# A nanobody against a probable molybdenum cofactor guanylyltransferase, one mutation at a time

Our target was a probable molybdenum cofactor guanylyltransferase from Methanomicrobiaceae: MKILMRSGIILAGGEARRAGGREKYFFSHCGATFISLLVSTLNEIVDEVIIVVRDTDQCHRFSEIAGVRVVPDRHKGRGPVGGIHAGVCEAEGDFLFAVACDMPCVSGDVIDYLFHAAEGFDAAIPRWENGMTEPLHAVYRRQALVRRFAGTEARSMRDLMSGLSVNYVDCDLLRRFDPELLTFTNINNEEDYIRLRAVYPEE

And this was the starting nanobody: EVQLVESGGGLVQPGGSLTLSCAASGFTFSSYSMAWYRQAPGKKRELVAYISIKGITAYMKSVKGRFTISRDNAKNSVYLQMNSLRAEDTAVYYCAAGGGLGPPDYWGQGTLVTVSS

Predicted complex (target, then binder):
Amino acid sequence: MKILMRSGIILAGGEARRAGGREKYFFSHCGATFISLLVSTLNEIVDEVIIVVRDTDQCHRFSEIAGVRVVPDRHKGRGPVGGIHAGVCEAEGDFLFAVACDMPCVSGDVIDYLFHAAEGFDAAIPRWENGMTEPLHAVYRRQALVRRFAGTEARSMRDLMSGLSVNYVDCDLLRRFDPELLTFTNINNEEDYIRLRAVYPEE
Amino acid sequence: EVQLVESGGGLVQPGGSLTLSCAASGFTFSSYSMAWYRQAPGKKRELVAYISIKGITAYMKSVKGRFTISRDNAKNSVYLQMNSLRAEDTAVYYCAAGGGLGPPDYWGQGTLVTVSS
């Protein structure tokens, strides 16, 4: 008998633009191909996968992908914070991996390491040398997010993270698992994905 | 029944060395990533060293170059070689296994390492 320990949350329904801040958000128009790639990798690492779409009208978009749950972001206008909130409400795992859907090249080894690094903390979040973070490629303790969402409304990922005990994981350390850090690569369309894989074939 | 049994802890002077061992049983050892964690009094438990199922290792910054994690799948064992020990390395050290199933599912009881002059 196994207890659900890990959830994967794919954010497929938010829109935000970087506006001179330290965080970046993407308008994610992700087709079934990118979602299927993410689901394929996540199924090797987590016990359930939840896809958060923009609204109820979008819930049918991925109905042909087996073994996932598709839920709407009921808190539109909050960017990825709303998407994470919607995922938290559905998730049963003790820890959640949250990822933007435009990162189809996620590394299972990087994800597994982040789950280990989250022990003893509320989150394990990759951080670059320049101080930029990857909060939409990170592990969060579910109960910490539940407590955080019961409190003061978070208007940004920075606000959300400020209420958490975070283990910031150096991206350079993660090169041990993914030398090119393809796990963080944002890809806008299938053509760019194909070109990337011509240079860096899948293992 | 899953068991992780740590050994090798003790009292050591600064600059000294210790080898921690962790014997595993009750699960398919080669299918799990393994890690050493430590918890000092009044502190949160933190990841010290990690080794993947493929043998790829990673370390927290303060121990990199001083500690070495290794595994022996034939003996169902994971090790932590600790060199150049410092007072701040004083903690209870835990062996943990947690491949693909979330945060480490299986924990040892811990072994105390005290670094004191």

Every structure and binding outcome here came from computational prediction, and none was measured. Residues are numbered sequentially along each chain, without an antibody numbering scheme.

Let's begin with the site, a largely helical surface. From the nanobody's CDR1, S33 hydrogen-bonded to target D112 and H116. In CDR2, Y50, I56 and A58 together covered target Y113, H116, L173, R176 and F177, while K54 formed a salt bridge with target D109. The framework took part too, with Y37, L47 and W107 lying along the target between Y113 and E119. In CDR3, P103 rested against target F95, and P104 against target H116.

## Trial 1: S33D

We start in CDR1, where S33D was expected to reduce affinity sharply. Serine had hydrogen-bonded to target D112 and H116, and with aspartate the nanobody could not be placed reliably. A negative charge beside the target's acidic D112 probably turned a hydrogen bond into repulsion. The starting design remained the parent sequence, meaning the best so far and the basis for the next mutation.

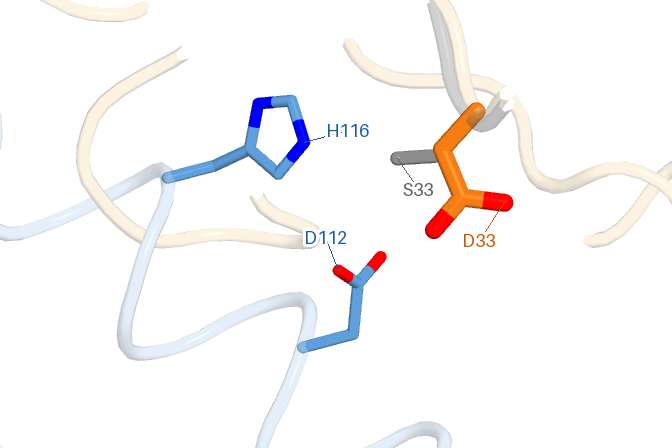
S33D laid onto the earlier pose, with the old side chain in gray, the new one in orange, and target D112 and H116 in blue. In every panel, a dashed line is a polar contact in that particular model; some don't hold up in repeat predictions, and the text doesn't count them.

## Trial 2: L101Y

In CDR3, L101Y was expected to enhance affinity, and it entered the parent sequence. Leucine had only grazed target R6 and I45, and tyrosine made similarly light contact with N43, V46 and D47. Nearby, the backbone of nanobody G99 gained a hydrogen bond to target D112, so the benefit may have come from how the loop settled.

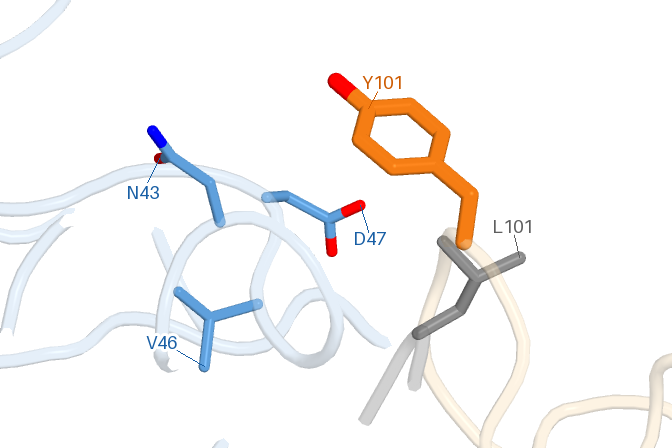
L101Y beside target N43, V46 and D47, with the old binder laid onto the new pose.

## Trial 3: Y50S

A large reduction in affinity was expected from Y50S, in CDR2. The tyrosine had hydrogen-bonded to target D112 and nestled against D112, Y113, H116 and F177. With serine, no dependable binding arrangement emerged. Serine keeps a hydroxyl, but presumably lacked the reach and aromatic surface to serve this patch. Tyrosine stayed.

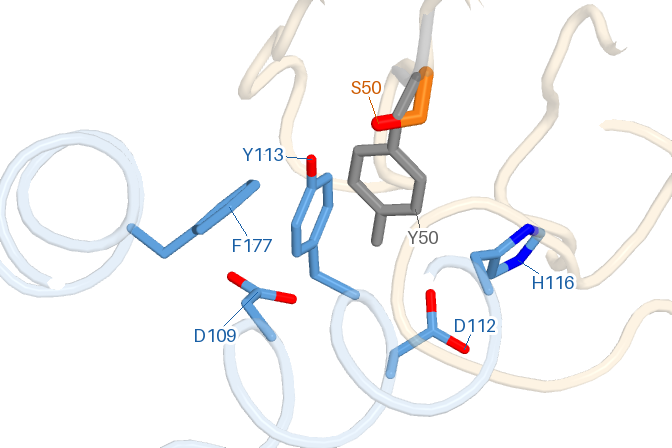
Y50S laid onto the earlier pose, among target D109, D112, Y113, H116 and F177.

## Trial 4: Y101G

Back in CDR3, Y101G was expected to enhance affinity greatly. Where tyrosine had skimmed the surface, glycine made backbone-to-backbone hydrogen bonds with target M5 and R6. Nanobody G99 lost its bond to target D112, and P103 its contact with target M5. Glycine can adopt conformations that other residues resist, which plausibly let the two main chains meet. This became the parent sequence.

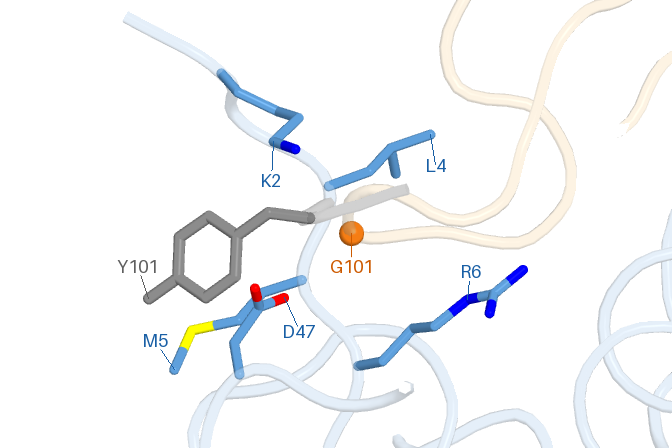
Y101G with target K2, L4, M5, R6 and D47, the old binder laid onto the new pose.

## Trial 5: G99Q

The nearby mutation G99Q was expected to reduce affinity substantially, and was dropped. Glycine had brushed target R6 and D112, whereas glutamine brushed only R6. Further along the loop, G101 lost its backbone bonds to target M5 and R6, and G102 its bond to R6. The added side chain seemingly disturbed CDR3, and a new salt bridge from nanobody D105 to target R6 did not compensate.

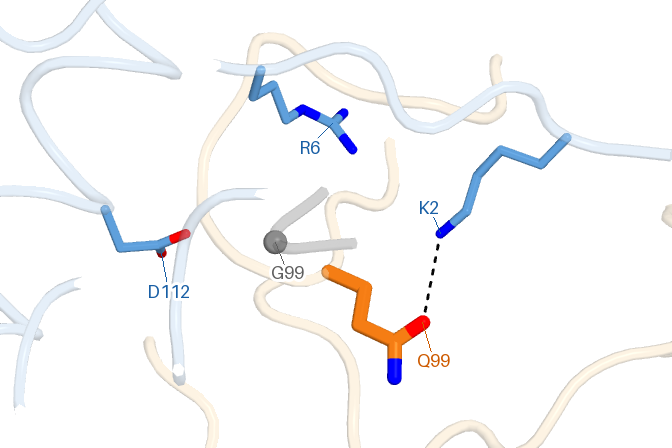
G99Q near target K2, R6 and D112.

## Trial 6: D105S

With D105S, also in CDR3, expected affinity was essentially unchanged, so the parent sequence stood. Aspartate had made glancing contact with target K2, as serine did with K2, I3 and L4. Notice that nanobody G101 again lost its bonds to target M5 and R6, this time without evident cost. Those bonds alone therefore could not explain the previous two outcomes.

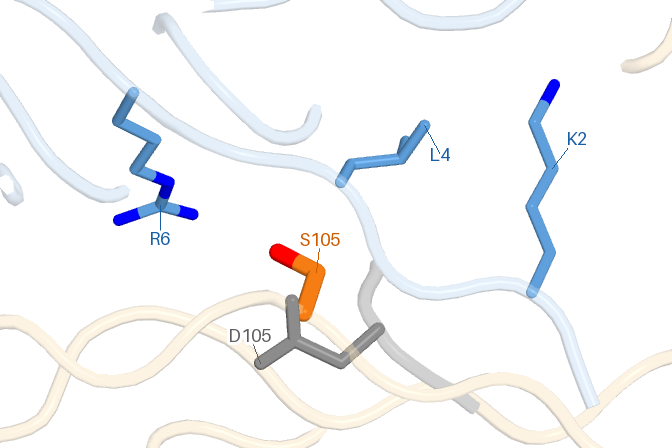
D105S alongside target K2, L4 and R6.

## Trial 7: G99W

G99W brought a steep reduction in expected affinity. Glycine had sat at the edge of target R6 and D112, and with tryptophan the modelled complex became uncertain. Since both a flexible polar side chain and a bulky aromatic one fared badly, this position probably needed glycine's small size or backbone freedom. Glycine was retained.

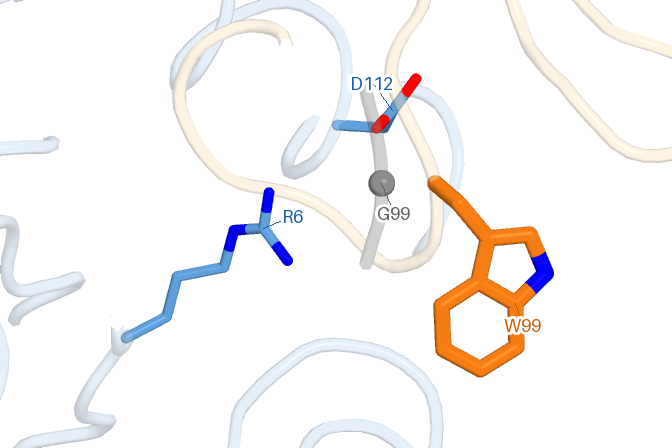
G99W with target R6 and D112.

## Trial 8: G102R

Next in CDR3 came G102R, which was expected to reduce affinity and was not kept. Glycine's backbone had hydrogen-bonded to target R6, while arginine lay against target D47 and bonded to its backbone. The loop gained contacts with target D112, E44 and L4, but G101 let go of target M5 and R6, and P103 left target F95. The contacts did not make clear why this exchange was unfavorable.

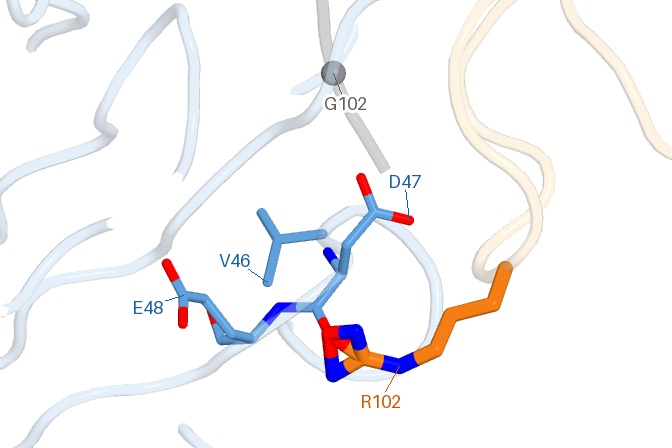
G102R by target V46, D47 and E48, with the old binder laid onto the new pose.

## Trial 9: Y50K

In CDR2, Y50K was expected to reduce affinity severely. Tyrosine had spanned target D112, Y113, H116 and F177, and lysine gave no trustworthy placement. You might imagine lysine pairing with D112, but, as with serine, losing the ring apparently cost too much. The parent sequence kept Y50.

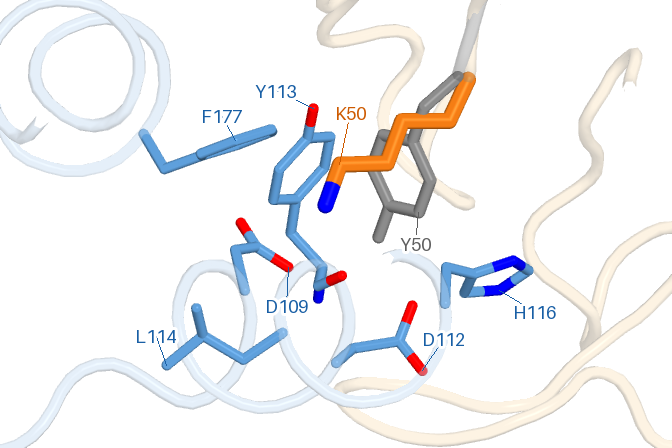
Y50K laid onto the earlier pose, with target residues including D112, Y113, H116 and F177.

## Trial 10: P103R

Enhanced affinity was expected from P103R, and this CDR3 mutation joined the parent sequence. Proline had contacted target L4, F95 and E119, with a backbone bond to R6. Arginine instead hydrogen-bonded to the backbone of target E44. Nanobody G101 switched from target M5 and R6 to V46, G99 replaced G102 in bonding to target R6, and framework K44 came against target G120. Arginine's long reach may have anchored a different arrangement of the loop.

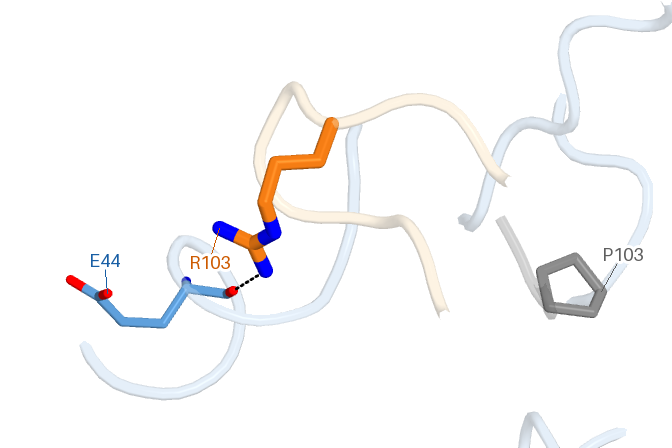
P103R and target E44, with the old binder laid onto the new pose.

## Trial 11: S52F

For S52F, in CDR2, the expected reduction in affinity was large. Serine had made only slight contact with target D109, yet phenylalanine left the nanobody without a convincing position. A large hydrophobic ring probably fitted poorly beside that acidic residue, so light contact need not mean spare room. Serine stayed.

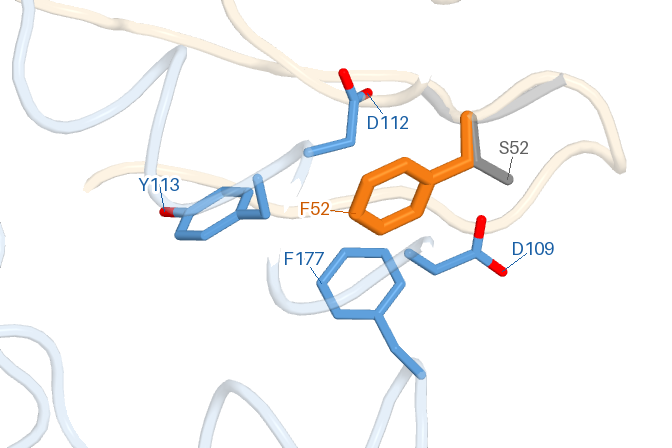
S52F laid onto the earlier pose, near target D109, D112, Y113 and F177.

## Trial 12: Y59F

Y59F, further along CDR2, was expected to leave affinity about the same. Both rings merely grazed target L173, suggesting that the hydroxyl contributed little. The parent sequence retained tyrosine.

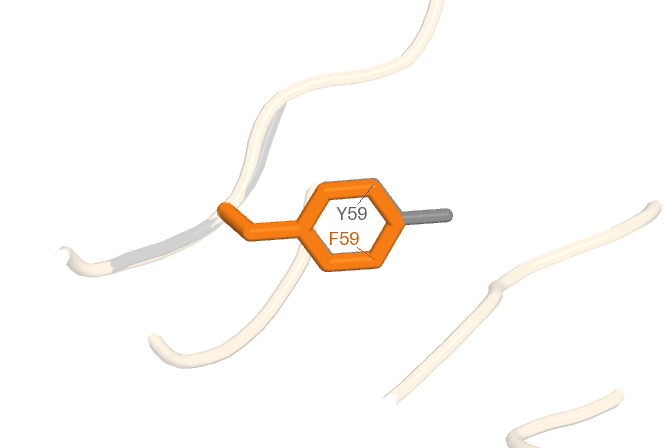
Y59F, with no target residue close enough to be drawn.

## Trial 13: G101L

G101L, which restored the starting residue, was expected to reduce affinity markedly and was set aside. In the parent sequence, glycine's backbone had bonded to target I45, V46 and D47. Leucine leaned on target E44 instead. Nanobody R103 lost its bond to E44 and K44 its contact with target G120, although V2 gained one with target M1. Tyrosine had outperformed leucine earlier, so size alone was no explanation, but glycine's advantage over both pointed to backbone freedom.

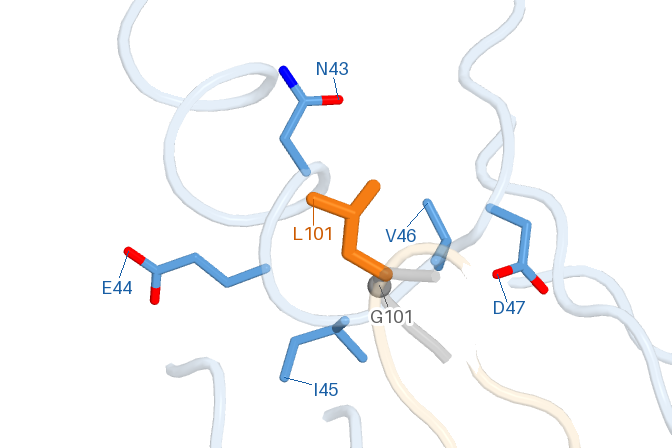
G101L beside target N43, E44, I45, V46 and D47.

## Trial 14: R103N

Expected affinity was greatly reduced by R103N. Arginine had bonded to the backbone of target E44, whereas asparagine settled against target F95, and the nanobody shifted. Its G101 lost the bonds to target V46 and D47, and its Y37 no longer pressed against target H116. Asparagine can donate hydrogen bonds but, like proline, probably could not reach E44. Arginine remained.

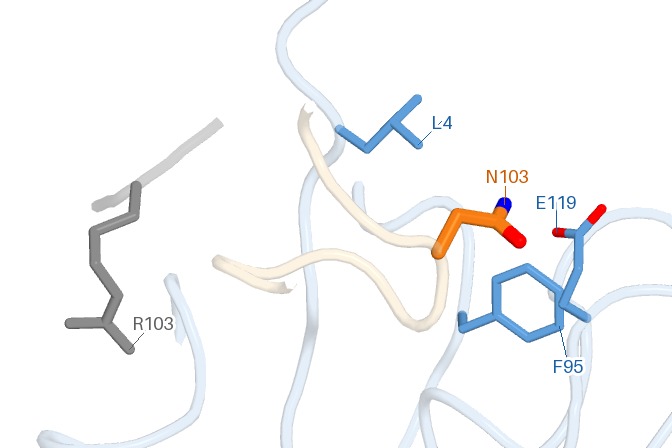
R103N with target L4, F95 and E119, the old binder laid onto the new pose.

## Trial 15: G102Y

G102Y was expected to reduce affinity strongly, and was not carried forward. Glycine's backbone bond to target D47 gave way to tyrosine contact with target I3. New contacts formed with target M1, L4 and H116, but nanobody G101 lost its bonds to target V46 and D47, and T57 a bond to target R176. As with arginine here, a large side chain appeared to pull neighboring G101 from its partners.

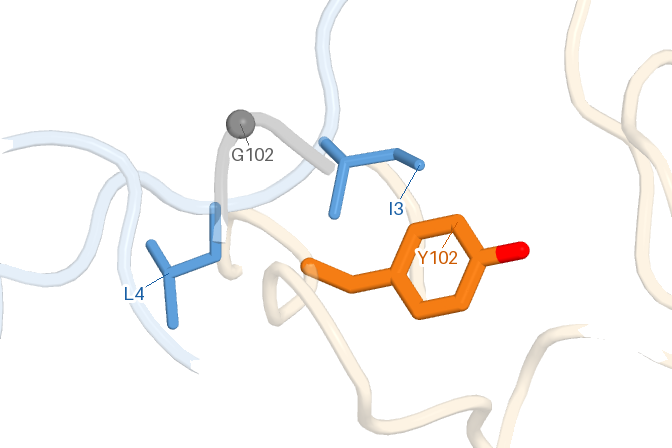
G102Y next to target I3 and L4.

## L101G and P103R together

The best design overall was the parent sequence from trial 10: EVQLVESGGGLVQPGGSLTLSCAASGFTFSSYSMAWYRQAPGKKRELVAYISIKGITAYMKSVKGRFTISRDNAKNSVYLQMNSLRAEDTAVYYCAAGGGGGRPDYWGQGTLVTVSS

It differed from the start by L101G, reached by way of tyrosine, and P103R. Together these were expected to enhance affinity greatly, and the interface was predicted with confidence.

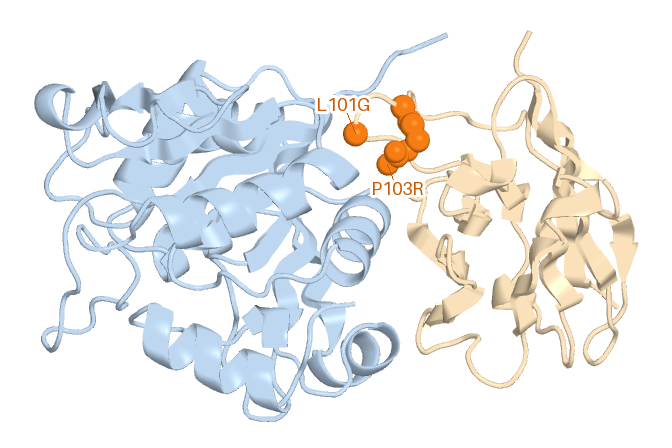
The whole final complex, with the target in pale blue, the nanobody in pale orange, and side chains that differ from the start as orange spheres.

So what did this target want from a binder? At the helical patch, the predictions favored an aromatic residue at nanobody position 50, with tyrosine meeting target D112, Y113, H116 and F177, and small, neutral serines at 33 and 52. Around them, nanobody Y37, L47, I56, A58 and W107 supplied packing, while K54 and R45 paired with target D109 and E119, respectively, although no trial tested these positions.

In CDR3, the predictions favored glycines at 99, 101 and 102, whose backbones bonded to target R6 and the stretch from I45 to D47, and a long hydrogen-bond donor, arginine, at 103 to reach target E44. Positions 59 and 105 tolerated the modest changes tried. The things to avoid, by these predictions, were an acid at 33, loss of the ring at 50, bulk at 52, a short side chain at 103, and large side chains in place of those glycines.